Designing a nanobody against a bacterial DUF3024 protein

The target is a bacterial protein containing a DUF3024 domain. Its sequence is: MALSEFERKRVEKVMEAFMERRRPPAHVRDRLDFVWRLEGQSVSLYEVRPLMDDASRIVENPVFKATFVRKSGRWKLYWQRADLKWHGYDPHPELASLEDVLQVVEKDEYACFFG

The site combines strands and loops, and the binder is a nanobody that starts from this sequence: QVQLVESGGGLVQAGGSLRLSCAASGFTLSTKAVHWYRQAPGKEREWVAAIGSSGSGTHYADSVKGRFTISRDNAKNTVYLQMNSLKPEDTAVYYCNVPDKGFGGPRGEYWGQGTQVTVSS

Predicted structure:
């Protein structure tokens, strides 16, 4: 069920464009940055920053996960709740494209992704 | 100073109703997303409901959908959780939460002290 090479390249294009507009300036990145991963059919985004009391320890805080569903051709959107587990994002549980996922995440109507 | 204060908790019989309030001081709730969580003894804090930053959107955990209603009163700088058809499983301390994730430091967010809801059978 992994993504095809074409599908992976499309994901990479979309996520690199998002990263270009979302990453802080280079001089801030040692205090706050973002990374994304593609694992199987899931794209995830993490906020990266050092611990407040120990700058040598880097923490990755989940922002969102989106999983491509081949049967429907749609993306399931997840957020992390206070229990530190992934939960479906009820306002938009599935979206037609990764671009639509990113628009919903950036709007963040309920402060579930960035706050 | 910034503060969230929950109120309206208490003891109620199963099938009864309570309305919880989350009042803010030191900042304005009218443009903020507000969440309710609850925590029963020995369990993790469970998400219950949210009202969106635009003021009209709401969504709920499956366990409370149809029974609980979150709403906002901007004039009182207060968010409410109306809880109907209460069950013993709803027994918990209820917390309101305003997520606020700042840059360059630990995530900032606001939690109230909680209000106890006890539902007897």
């Amino acid at each position: 069920m992994a993504l095809s090479e074409f599908e992976r390249k499309r994901v990479e294009k979309v996520m690199e464009a998002f990263m270009e507009r979302r990453r802080p300036p280079a001089h801030v990145r040692d205090r706050l940055d973002f990374v994304w991963r593609l694992e199987g059919q899931s794209v995830s985004l993490y906020e990266v920053r050092p611990l407040m009391d120990d700058a040598s320890r880097i923490v990755e805080n989940p922002v969102f996960k989106a999983t491509f569903v081949r049967k429907s051709g749609r993306w399931k959107l997840y957020w992390q709740r206070a229990d530190l587990k992934w939960h479906g994002y009820d306002p938009h549980p599935e979206l037609a494209s990764l671009e639509d996922v990113l628009q919903v995440v950036e709007k963040d109507e309920y402060a579930c992704f960035f706050g | 100073q910034v503060q969230l204060v929950e109120s309206g908790g208490g003891l109620v019989q199963a099938g009864g109703s309570l309305r919880l309030s989350c009042a803010a001081s030191g900042f304005t709730l009218s443009t903020k997303a507000v969440h309710w969580y609850r925590q029963a003894p020995g369990k993790e804090r469970e998400w219950v409901a949210a009202i969106g930053s635009s003021g009209s959107g709401t969504h709920y955990a499956d366990s409370v959908k149809g029974r609980f209603t979150i709403s906002r009163d901007n004039a009182k700088n207060t968010v409410y959780l109306q809880m109907n058809s209460l069950k013993p499983e709803d027994t918990a301390v209820y917390y309101c939460n305003v997520p606020d994730k700042g840059f360059g430091g630990p995530r900032g967010e606001y939690w109230g002290q909680g209000t106890q809801v006890t539902v007897s059978s």

Numbering runs sequentially along each chain, without an antibody scheme. Every structure and binding outcome here is computed rather than measured.

At the outset, the binder's CDR1 and CDR2 meet the target's E109 to A111 stretch, its framework lies against target W79, R81 and A82, and its CDR3 reaches target E47, R49 and the C-terminus. Each design makes replacements in the parent, the best binder so far.

What happens when K101S and R107Q are made together in CDR3? The design is predicted to bind far more weakly. In the parent, K101 rests on target F114 and G115, while R107 forms a salt bridge with target E47. With both positive charges gone, no reliable binding position emerges, and we cannot apportion the blame.

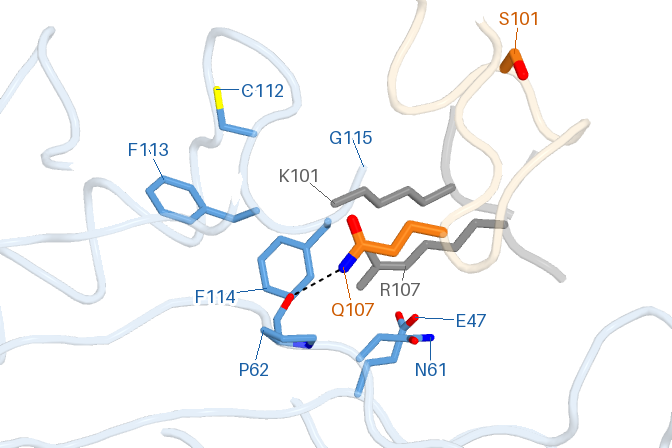
K101S and R107Q near target E47, F114 and G115, with old side chains gray, new ones orange and target residues blue. In every panel, a dashed line is a polar contact in that particular model; the description keeps to bonds found in a majority of the models.

How about K101R with F103M? The prediction is essentially unchanged. R101 keeps the contact with target F114 and hydrogen-bonds to the backbone of target F113. However, M103 gives up phenylalanine's contact with target L32, and the binder's R107 loses its salt bridge. Gains and losses may cancel.

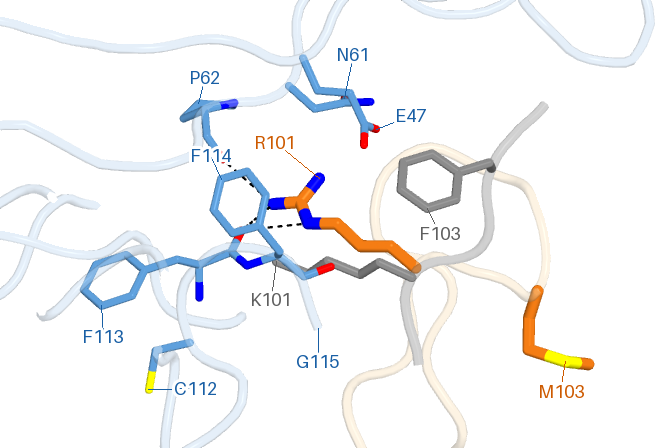
K101R and F103M with target E47, F113 and F114.

What does P99K do in CDR3? It is expected to hurt badly. The parent's proline sits against target A111, whereas the lysine design finds no dependable placement. A long, charged side chain may fit poorly there, or the loop may need proline's rigidity.

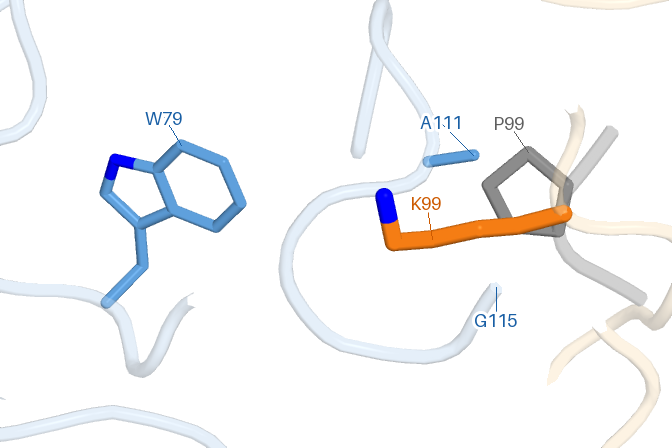
P99K with target W79, A111 and G115.

What follows from G57S in CDR2? This design comes out far ahead in the prediction and becomes the parent. Glycine only grazes target Y110, while serine packs against it and hydrogen-bonds to target E109. The binder also shifts: its H35 moves from target W79 to Y110, its Y37 hydrogen-bonds to target R81, and its E44 no longer lies near the like-charged target D83. The benefit probably includes this wider resettling.

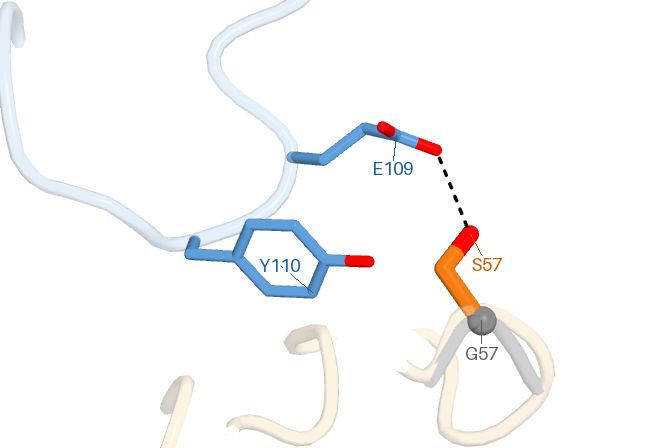
G57S with target E109 and Y110, the old binder overlaid on the new pose.

And S57R, at the same position? It is computed to be strongly unfavorable. Arginine touches target E109 but loses serine's hydrogen bond and its packing on target Y110. It also brings a positive charge near target K107, so both bulk and repulsion are plausible causes. S57 stays.

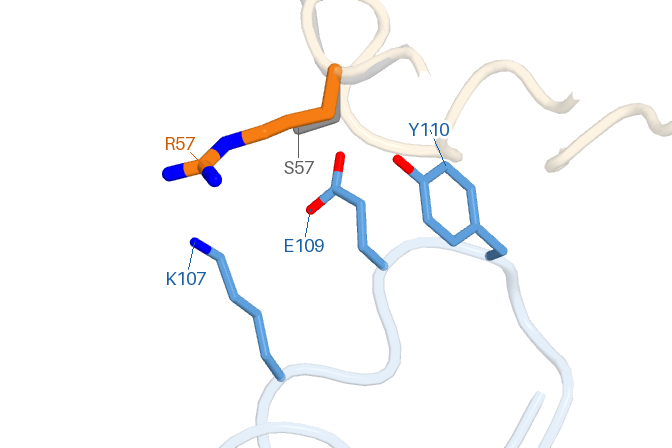
S57R with target K107, E109 and Y110.

What about L29S in CDR1 together with F103I in CDR3? The design is predicted to bind more tightly, and both replacements carry forward. Position 29 has no lasting target contact in either form, and I103 merely brushes target R49 and M52, where phenylalanine lay against R49. Elsewhere, the binder's Y37 gains packing on target R81 and its S57 on target E109. The effect seems indirect, and neither replacement can be credited alone.

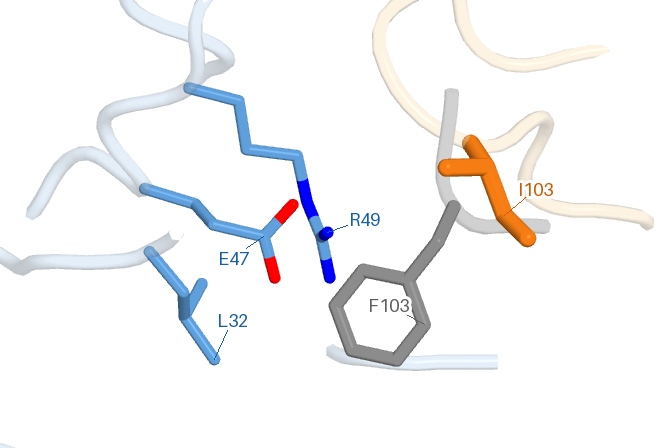
F103I with target L32, E47 and R49.

Does R107T change things? The design comes out level in the prediction. In this parent, arginine hydrogen-bonds to the backbone of target P62, Q80, C112 and F113 and lies against W79 and F113. Threonine retains none of this, so the contacts do not explain the tie. A well-connected residue is not necessarily an essential one.

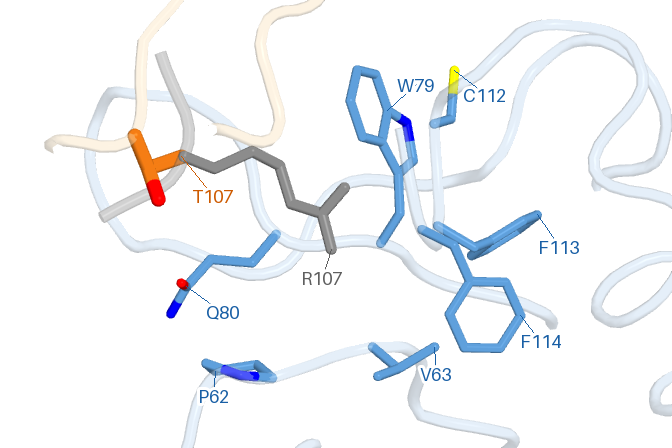
R107T with target P62, W79, Q80, C112 and F113.

How does S57N compare with the parent? It is expected to bind about as well. Asparagine loses the hydrogen bond to target E109 but still nestles against E109 and Y110. Taken with glycine and arginine, this suggests that a compact, neutral side chain filling the space matters more than that particular bond.

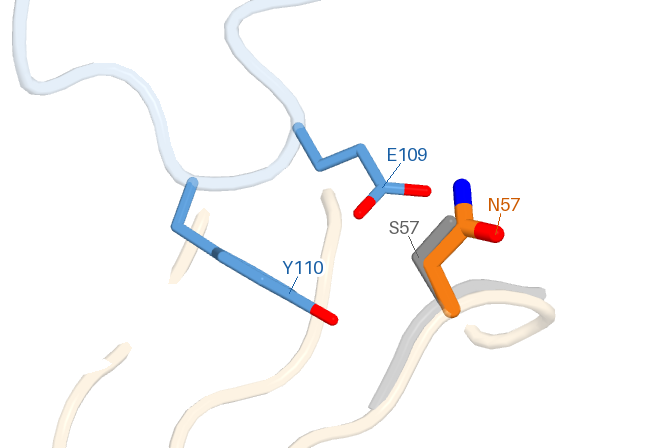
S57N with target E109 and Y110.

What comes of H35Q in CDR1? It is computed to be neutral. Histidine touches target Y110 and hydrogen-bonds to its backbone, while glutamine only skims target W79 and C112. The binder's H59 meanwhile gains hydrogen bonds to target H92 and Y110, which may compensate. H35 is retained.

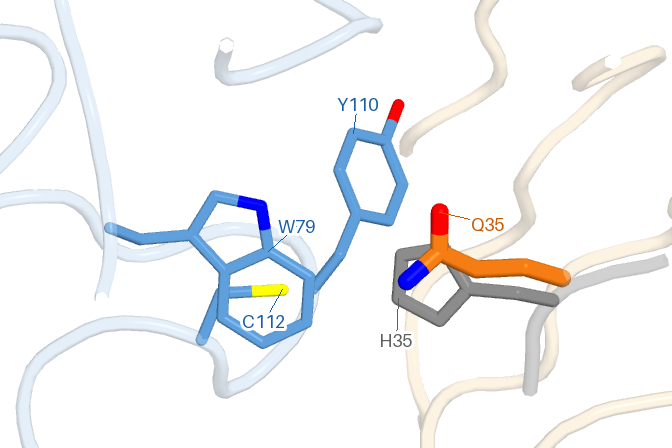
H35Q with target W79, Y110 and C112.

Suppose T31I in CDR1 is combined with K101R? Predicted binding hardly moves. Position 31 makes no consistent target contact either way. Lysine 101 rests on target F114, and arginine extends this to W79, C112 and G115, with hydrogen bonds to the target backbone at Q80 and C112. The added contacts bring no evident net gain, and the parent stands.

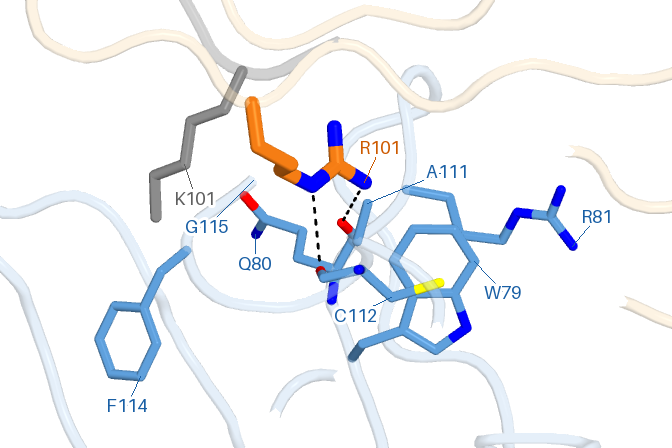
K101R with target W79, Q80, C112, F114 and G115.

Where do P99G and I103V lead? This design is expected to be a much weaker binder. V103 settles against target R49, but G99 loses proline's contact with target A111, and the binder's H35 and Y37 loosen their hold on target Y110 and R81. Given the lysine result, losing proline is the likelier cause, although this pair does not isolate it.

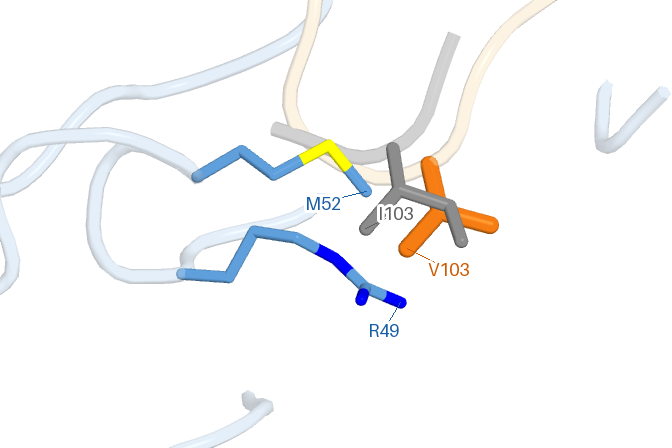
I103V with target R49 and M52.

What if CDR3 takes the aromatic replacements R107W and E109Y? The design falls far behind in the prediction. W107 trades arginine's backbone hydrogen bonds for packing on target Q80. The binder's own E109 forms a salt bridge with target R81 and a hydrogen bond to the backbone of target A82, and tyrosine keeps neither. Since threonine is tolerated at 107, the lost acid is a reasonable suspect, but tryptophan's bulk could also contribute.

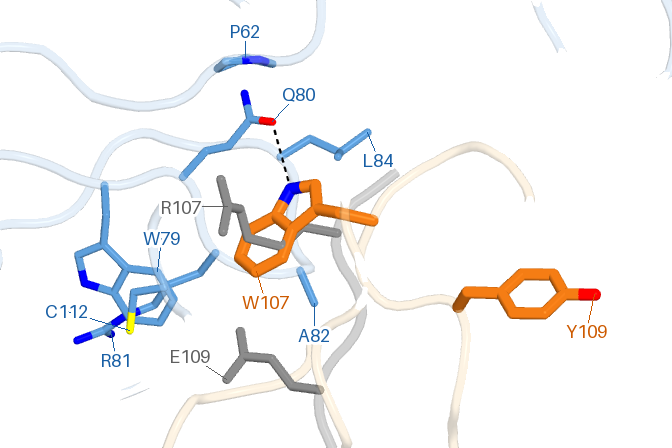
R107W and E109Y with target W79, Q80, R81 and A82.

What is the effect of A50G in CDR2? It is expected to hurt. Alanine's methyl group presses on target Y110, which glycine scarcely reaches. The binder's H59 gains the same hydrogen bonds seen with H35Q, but these apparently cannot make up for the missing nonpolar contact.

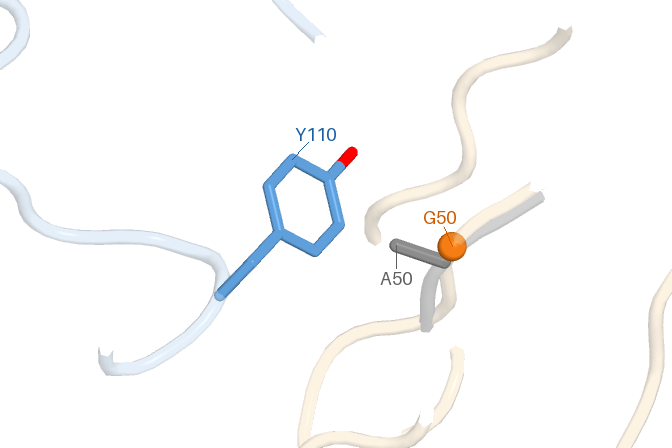
A50G with target Y110.

And A33G in CDR1? This design is predicted to bind more weakly. Alanine 33 also lies against target Y110, while glycine leaves only glancing contact with Y110 and A111. Although the binder's P99 picks up target C112, close packing around the tyrosine seems to count for more.

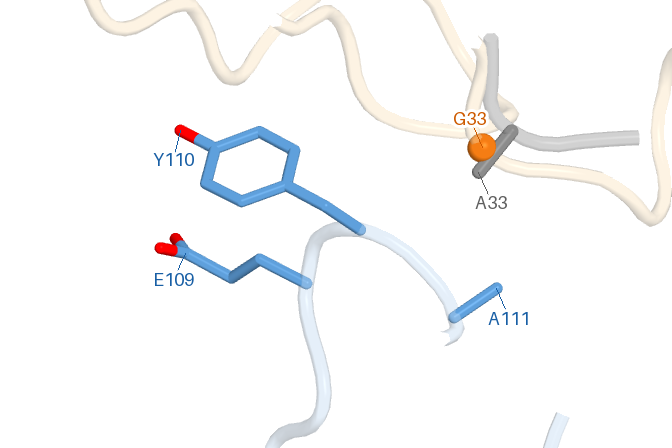
A33G with target E109, Y110 and A111.

How do G52S and T58S fare in CDR2? The pair is computed to make little difference. Position 52 stays at the fringe of target E109 and Y110, and the binder's S57 loses some packing. Position 58 hydrogen-bonds to target Y110 through its own backbone, which serine can do as readily as threonine.

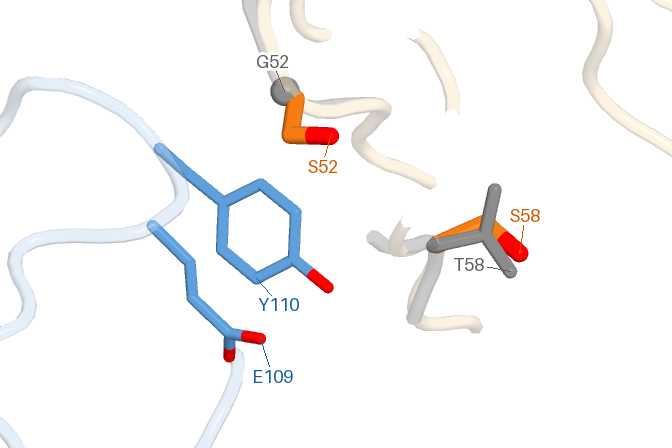
G52S and T58S with target E109 and Y110.

What does A50P bring? It ties with the parent in the prediction. Proline, like alanine, offers nonpolar surface to target Y110, consistent with this position needing a side chain. The binder shifts, with its W47 gaining target W79 and C112 while its Y37 loses the hydrogen bond to target R81. Alanine stays.

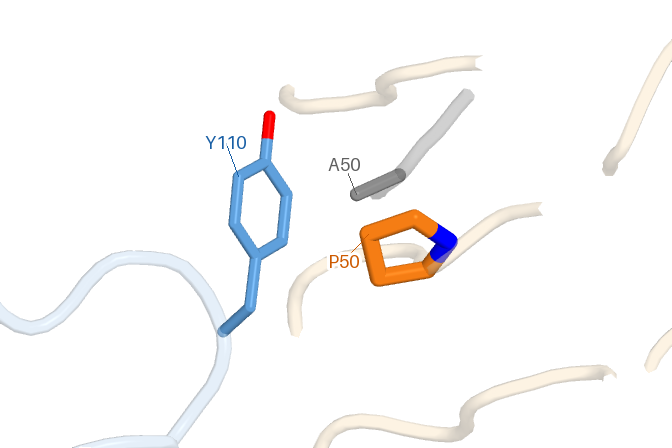
A50P with target Y110.

What about I103T with P106G in CDR3? The design is expected to bind much as the parent does. Isoleucine 103 only brushes the target, whereas threonine's backbone hydrogen-bonds to target R49. Position 106 has no persistent contact either way, and the binder's E109 loses its hydrogen bond to target A82, perhaps offsetting the gain.

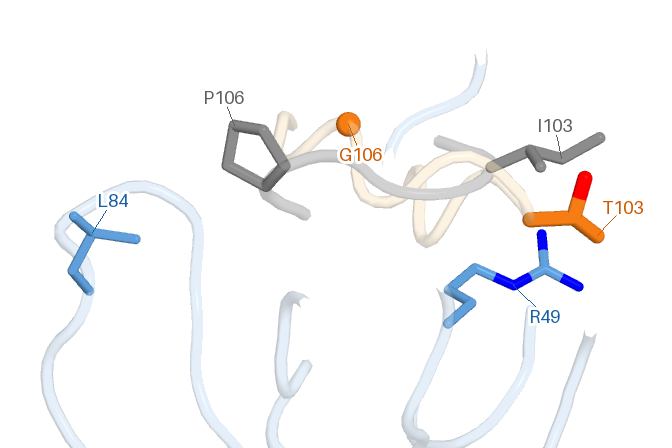
I103T and P106G with target R49 and L84.

The best design overall carries L29S, G57S and F103I. It is predicted to bind far more tightly than the starting nanobody, with a confidently modelled interface. Its sequence is: QVQLVESGGGLVQAGGSLRLSCAASGFTSSTKAVHWYRQAPGKEREWVAAIGSSGSSTHYADSVKGRFTISRDNAKNTVYLQMNSLKPEDTAVYYCNVPDKGIGGPRGEYWGQGTQVTVSS

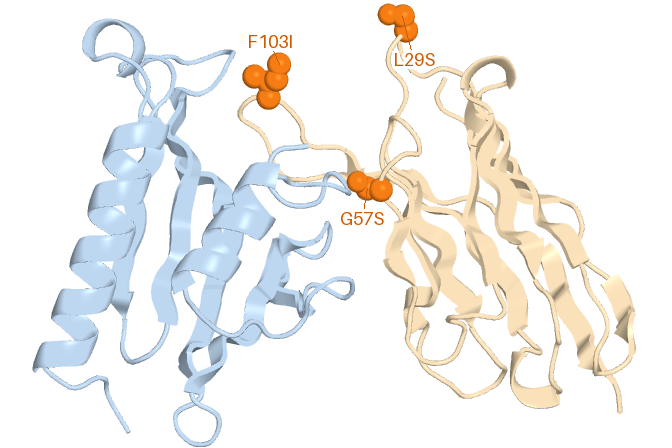
The final complex, with the target pale blue, the binder pale orange and the side chains that differ from the start as orange spheres.

What, then, does this target want? The predictions favor a close fit around its Y110: alanine at binder position 33, alanine or proline at 50, and a compact, neutral, polar residue such as serine or asparagine at 57, with H59 and the backbone of 58 alongside. They also favor keeping the binder's P99 against target A111 and, less certainly, its E109 and Y37 against target R81.

Binder positions 35, 103 and 107 tolerate some variety, and lysine or arginine serves at 101. The predictions argue against glycine at 33, 50 or 57, arginine at 57, and lysine at 99. They also disfavor the pairs K101S with R107Q, P99G with I103V, and R107W with E109Y.